# Fitting a nanobody to a pentapeptide repeat protein

A phenylalanine on a loop of the target, a pentapeptide repeat-containing protein from Hyphomicrobiales, sits at the heart of this site, ringed by the nanobody's aromatic and aliphatic side chains. All structures and outcomes here come from computer prediction, and none has been tested in the laboratory.

Target sequence: MSRHPKSEKILSRYAAGERNFRGLELDDGACDFSHADLRGAVFAGSFIVASFVSANLEGADFSDCKVKTCDFSGARLASATFLGSAIDAAVFNGADLTGAIFEKAGAFGYIFGKGESPSH

Starting nanobody: EVQLVESGGGVVQPGRSLRLSCAASGFLSDRYLYHWVRQAPGKGLEWIGWINKDDGTMYNPSLKSLVTISRDDSTNTLYLQMNSLRAEDTAIYYCARGEIDSSDLEFDYWGKGTLVTVSS

A model of the two together, with the target as the first chain:
């Protein structure tokens, strides 16, 4: 395992049953949550620079997050929310966005409306 | 030093397709995205989409049924394929390079643009 200590701490808290991760500052780009189980995790209001490649994020809450450079490639994001988030350079290729919410999310000056989603 | 040169603009009838090219002389890395942006007469800049070094893309959702961005590494060329063009798609089309953490359309390098006129 070569995850950064911040990633390991969050995953340990999640494994212990915690779901409230509001207001995190994971902004150094070292965090790796690829393939992790983070279903239902609440990241609302966080600033995150991390990999979520192939992570299970079903029902996760990224509302009001700055996730502009996150990699969500192949992630399971069904029913997740990005309401009001900044997603500018985030990658969603191959992600499952079924029922995911991007209303009021922003990318390079464009504000997402109801029912809109990034390319995936 | 990066230079961006767009080509392929011109007059096209509504409902037709057009492919724009952008010859790029710069090195693409994890830190940068290439963008297409347009400016209709009397309007502000409108972000169309980006492509990264791994061919990941994101599009302005209001335009995603109209456009496809691709690139050819062997020729260092970006493409914007536009289909089913409408009069409202008349604009100067630019390619640009920006850092992945840019917040808006403040990119490092811009081409001079190529004019597309959609007229019956």
């Amino acid at each position: 395992m070569s995850r950064h200590p911040k990633s390991e701490k969050i995953l340990s808290r999640y494994a212990a049953g915690e779901r409230n991760f509001r207001g995190l500052e994971l902004d150094d780009g070292a965090c790796d949550f690829s393939h992790a189980d983070l279903r239902g995790a609440v990241f609302a209001g966080s600033f995150i620079v991390a990999s979520f490649v192939s992570a299970n994020l079903e029902g996760a809450d990224f509302s009001d997050c700055k996730v502009k450079t996150c990699d969500f490639s192949g992630a399971r994001l069904a029913s997740a929310t990005f309401l009001g988030s900044a997603i500018d350079a985030a990658v969603f290729n191959g992600a499952d966005l079924t029922g995911a919410i991007f209303e009021k999310a922003g990318a390079f000056g464009y504000i997402f409306g109801k029912g809109e989603s990034p390319s995936h | 030093e990066v230079q961006l040169v767009e080509s392929g603009g011109g007059v096209v009838q509504p409902g037709r397709s057009l492919r724009l090219s952008c010859a790029a002389s710069g090195f693409l890395s994890d830190r940068y995205l290439y963008h297409w942006v347009r400016q209709a007469p009397g309007k502000g800049l409108e972000w169309i989409g980006w492509i990264n070094k791994d061919d990941g893309t994101m599009y302005n959702p209001s335009l995603k049924s109209l456009v496809t961005i691709s690139r050819d590494d062997s020729t260092n060329t970006l493409y914007l394929q536009m289909n089913s063009l409408r009069a409202e798609d008349t604009a100067i089309y630019y390619c640009a390079r920006g850092e992945i953490d840019s917040s808006d359309l403040e990119f490092d390098y811009w081409g001079k643009g190529t004019l597309v006129t959609v007229s019956s």

Residues are numbered sequentially along each chain, without an antibody numbering scheme. The phenylalanine is target F108, surrounded by binder L33, H35, W47, W50, L105 and F107. Each mutant is built on the current lead, the best design so far, and compared with it.

## Around target F108 and K68

The first mutant combines M58→P in CDR2 with S102→F in CDR3. Binder M58 rests against target I87, F92 and P118, while S102 grazes target K68, D88 and F108. The pair comes out far behind in the prediction, and no reliable docking emerges. Proline may strip away hydrophobic packing or strain the backbone, though either swap could be responsible.

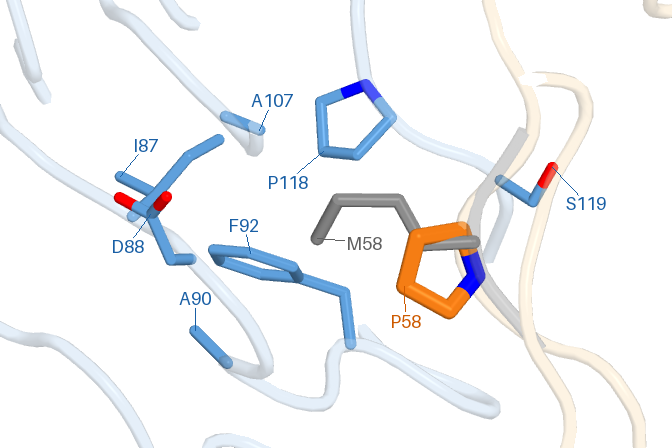
M58→P near target I87, F92 and P118, with the old side chain gray, the new one orange and target residues blue. Dashes in these pictures mark polar contacts in a single prediction; the discussion ignores those that don't recur across predictions.

Next come H35→Y in CDR1 and N52→Y in CDR2. Binder H35 lies against target F108, and N52 skims target V91. This mutant also falls far behind, with its placement on the target uncertain. The larger rings may crowd the interface, but their effects cannot be separated here.

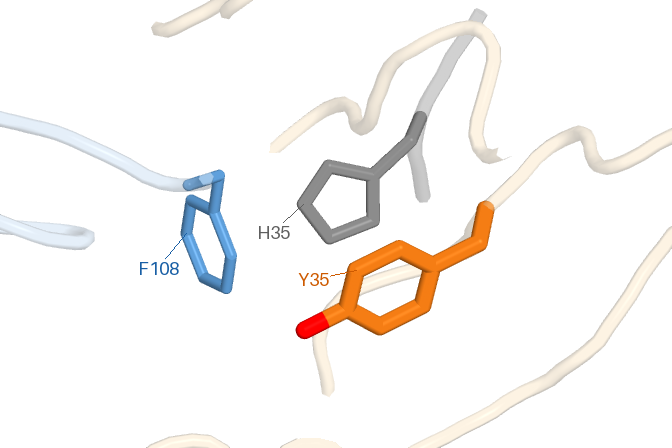
H35→Y beside target F108.

In CDR3, S103→V replaces a serine that hydrogen-bonds to target K68. It comes out ahead in the prediction and becomes the current lead. Valine makes no lasting contact with the target, so the contacts do not explain the gain.

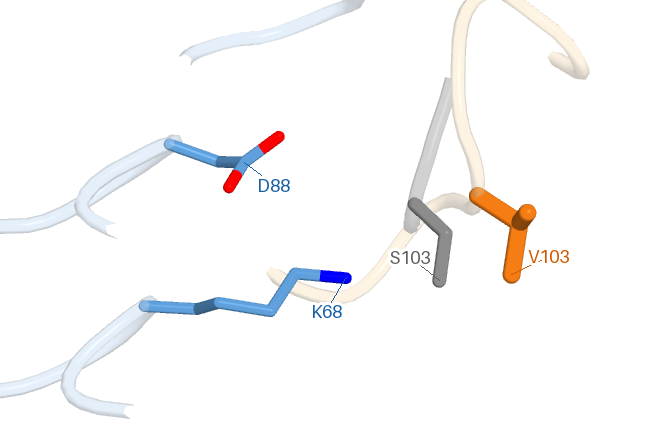
S103→V near target K68 and D88.

L33→A in CDR1 is paired with F107→N in CDR3. Both original side chains press on target F108, and L33 also meets target A89. The prediction puts this mutant far behind. It finds no convincing fit, plausibly because a small side chain and a polar one make a poor wall around a phenyl ring.

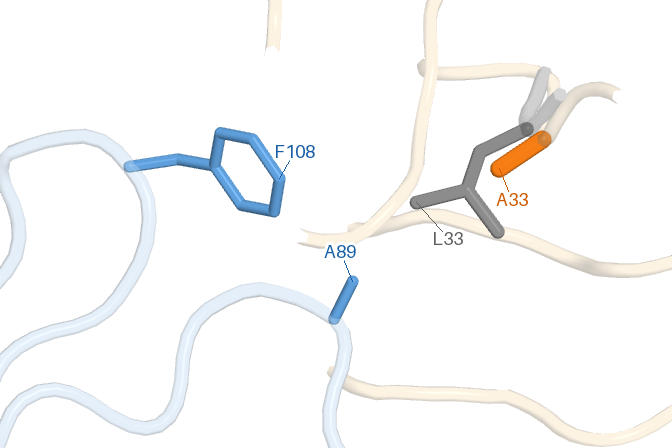
L33→A, laid onto the earlier design's pose, with target A89 and F108.

## CDR2 and its surroundings

W50→L and G56→Q both alter CDR2. Binder W50 covers target A89 and F108 and hydrogen-bonds to the backbone of target D88, while G56 brushes target N93. The mutant lands far behind, without a dependable docked position. Leucine lacks tryptophan's broad face and hydrogen-bond donor, which may matter, although the glutamine could also be too bulky.

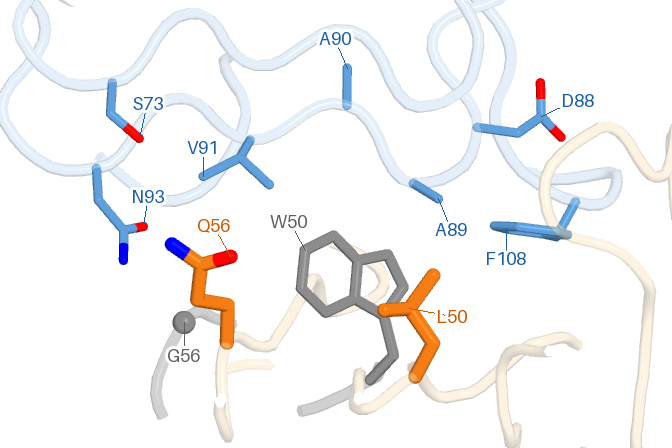
W50→L and G56→Q with target D88, A89, N93 and F108.

N52→R puts a long, charged side chain where asparagine only just reaches target V91. It comes out far behind in the prediction. Arginine does settle against V91, and binder Y59 and K64 gain contacts with the target's C-terminal tail. These additions leave the loss unexplained, though a charge sits poorly beside valine.

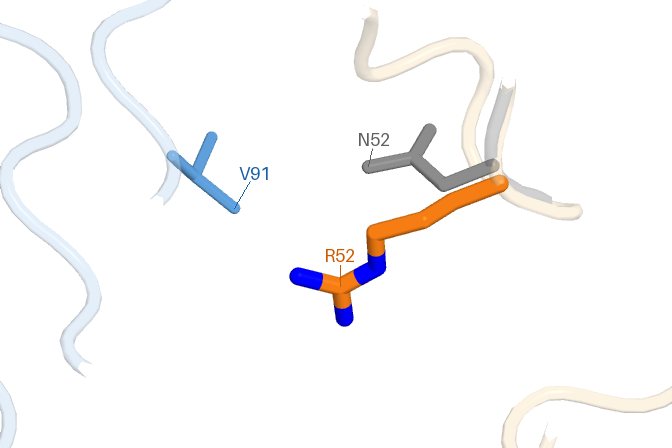
N52→R beside target V91.

Another mutant joins Y59→N in CDR2 to F107→L in CDR3. Binder Y59 lightly touches target S119, and F107 leans on target F108. The result trails the current lead by a wide margin. Neither new residue keeps a steady contact, although binder W50 and L105 pick some up. Losing the aromatic partner of F108 is a plausible cause, but it is not isolated.

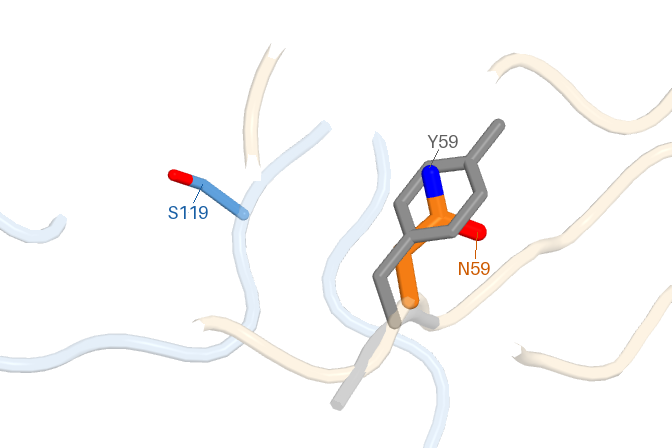
Y59→N near target S119.

K53→L changes a CDR2 lysine that has no persistent contact with the target. In the prediction it drops far behind. Leucine makes no such contact either, so any cause is probably indirect, perhaps altered charge or loop shape.

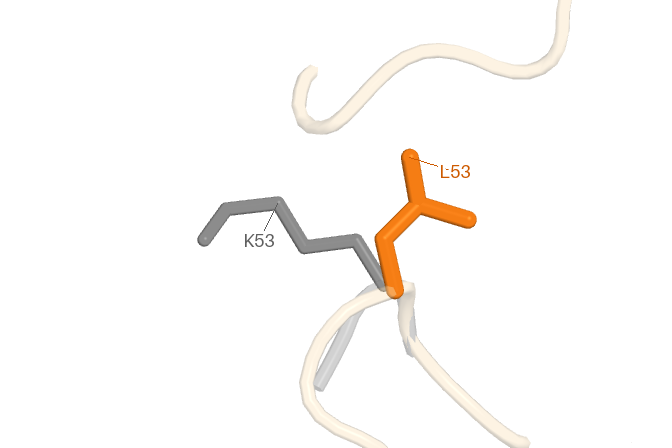
K53→L, with no target residue close enough to draw.

Y59→S comes together with S102→K in CDR3. Binder Y59 grazes target S119, and S102 grazes target K68 and F108. This pair comes out behind. The backbone of S59 hydrogen-bonds to S119, K102 skims target D88 and F108, and binder V103 now meets K68. Binder L105, however, loses its hold on F108, which may outweigh those gains.

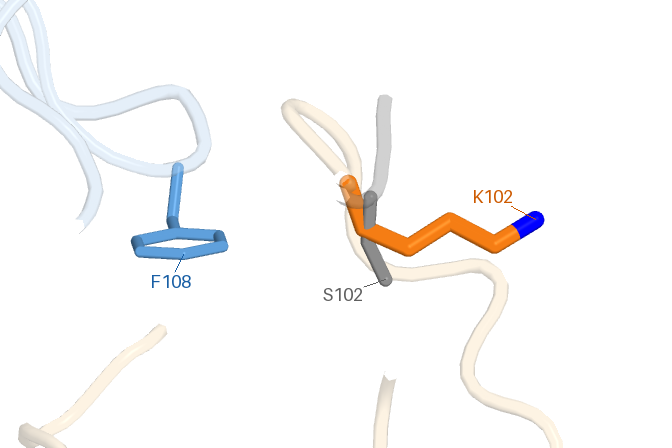
S102→K near target F108.

W50→Y exchanges one aromatic residue for another at the position that covers target A89 and F108 and bonds to the D88 backbone. The prediction leaves it far behind, with no trustworthy placement. Together with the leucine mutant, this suggests that the site needs the size and hydrogen-bond geometry of tryptophan's indole ring.

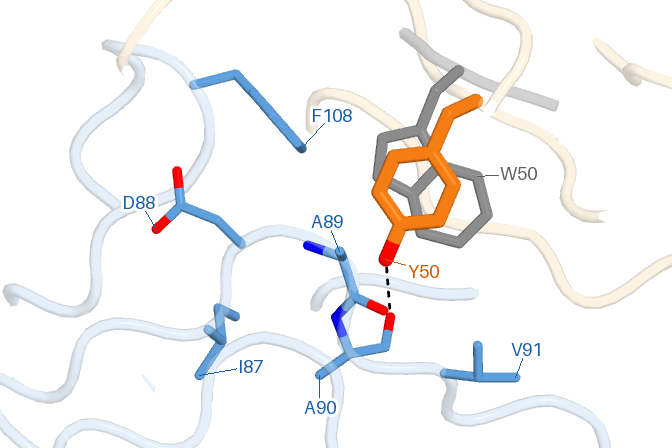
W50→Y among target D88, A89, A90 and F108.

N52→Y now appears alone, replacing the asparagine at the edge of target V91. It finishes far behind the current lead. Tyrosine lies against V91, but binder L33 and L105 both lose their packing with target F108. Since arginine also fares badly, bulk here probably disturbs the fit. This swap could also account for the earlier double tyrosine result, leaving the effect of H35→Y unknown.

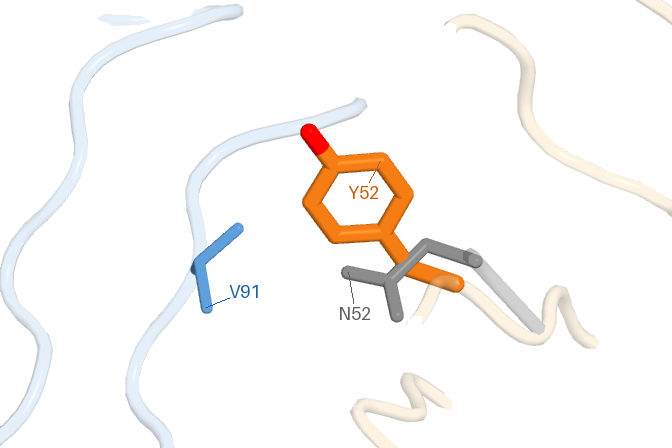
N52→Y beside target V91.

## CDR3 and the rim of the site

D101→W changes a CDR3 aspartate in faint contact with target K68 and T69. The mutant comes out ahead in the prediction, so the current lead now carries W101 and V103. Tryptophan spreads across K68 and T69 and reaches target F47 and V49, while binder S62 loses contact with target Y110. Covering this extra hydrophobic patch is the likely benefit.

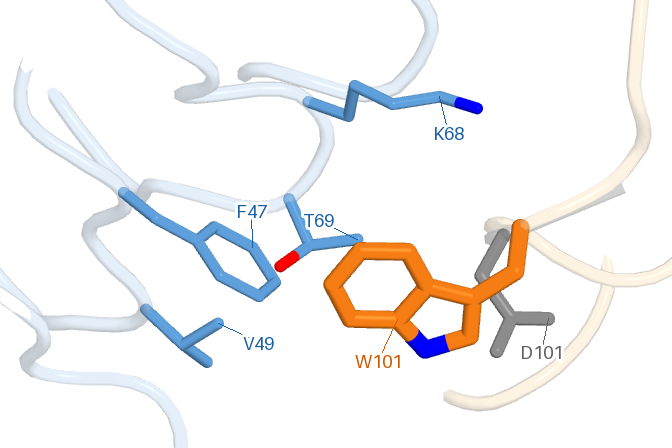
D101→W with target F47, V49, K68 and T69.

Y59→S is then combined with W101→T. In the current lead, Y59 rests on target S119 and W101 spans target F47, V49, K68 and T69. The prediction puts the two designs about level, and the current lead stays. T101 merely brushes T69, but the backbone of S59 bonds to S119 and binder S62 returns to target Y110. These gains may offset the lost packing, so tryptophan does not appear indispensable here.

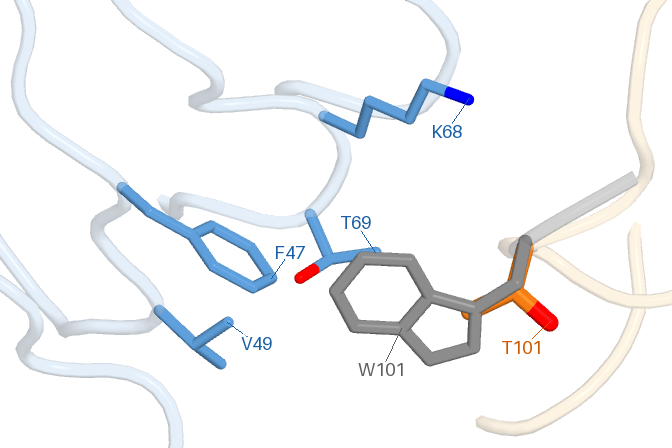
W101→T with target F47, V49, K68 and T69.

G56→A in CDR2 accompanies V103→S, which restores the starting serine. Binder G56 skims target N93, and V103 has no stable partner. This mutant moves ahead, and both swaps pass into the current lead. A56 fits against N93, and S103 grazes target K68. Binder S62 regains target Y110, and K64 bonds to the backbone of target S119 as Y59 loses its packing there. The added methyl group may fill a small gap, but neither swap can take the credit alone.

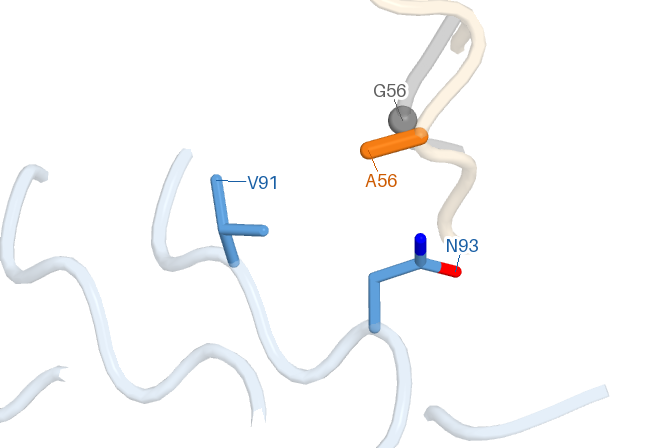
G56→A near target V91 and N93.

A56→G and I100→A shorten two binder side chains. A56 sits against target N93, and I100 in CDR3 against target T69 and A89. Together they come out far behind in the prediction. Both replacements make only glancing contacts, and binder Y59 takes over from K64 at target S119. Looser packing at either or both positions probably explains the drop.

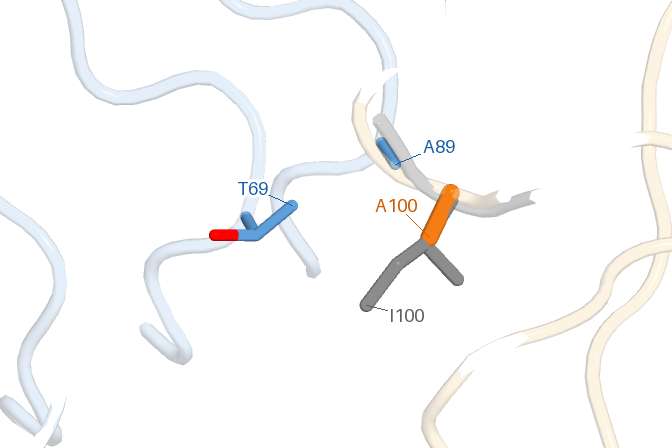
I100→A near target T69 and A89.

F107→M substitutes a flexible hydrophobic chain for the CDR3 ring that meets target F108. The prediction places it behind the current lead. Methionine still contacts F108, and binder Y59 gains a backbone hydrogen bond to target S119, but K64 loses its bonds to target S117 and S119. A rigid ring may position the binder better, consistent with the paired mutants that carry asparagine or leucine here.

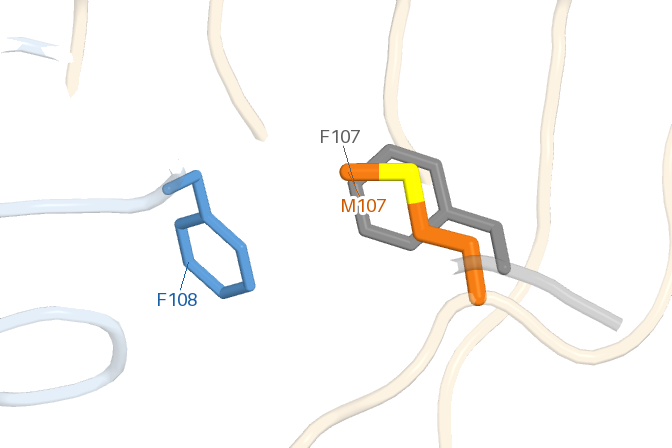
Binder F107→M beside target F108.

## The interface as a whole

The best design is the one produced by G56→A with V103→S. Because position 103 is serine again, it differs from the start only by G56→A and D101→W. It comes out far ahead of the starting nanobody, with a confidently predicted interface.

Final nanobody: EVQLVESGGGVVQPGRSLRLSCAASGFLSDRYLYHWVRQAPGKGLEWIGWINKDDATMYNPSLKSLVTISRDDSTNTLYLQMNSLRAEDTAIYYCARGEIWSSDLEFDYWGKGTLVTVSS

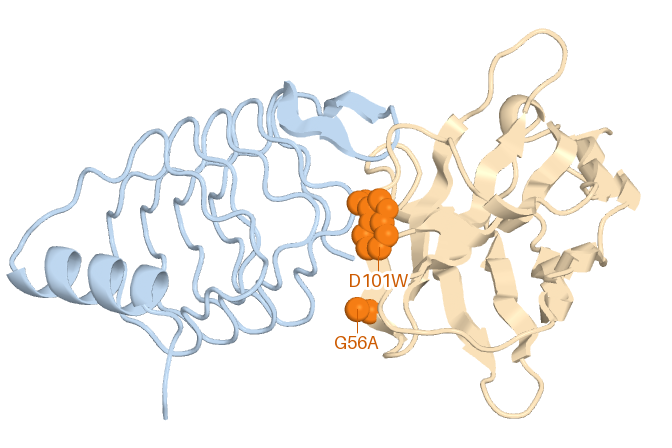
The final complex, with the target pale blue, the binder pale orange and the side chains that differ from the start as orange spheres.

The predictions favor an intact hydrophobic pocket around target F108, built from binder L33, H35, W47, W50, L105 and F107. The clearest preferences within it are phenylalanine at 107 and tryptophan at 50, which also bonds to the backbone of target D88. Nearby, binder M58 covers target I87, F92 and P118, and I100 covers target T69 and A89. Both seem to want sizeable nonpolar side chains, though the evidence comes from paired swaps. Binder framework residues N60, P61 and S62 meet target Y110, and K64 bonds to the target's tail, but no mutant tests them.

At the rim, the predictions favor tryptophan over aspartate at binder position 101, facing target F47 and V49, and alanine at 56 in company with serine at 103. They argue against bulky residues at 52, leucine in place of K53, and thinning the pocket wall. New contacts at the edge appear to be worth little when packing around target F108 is lost.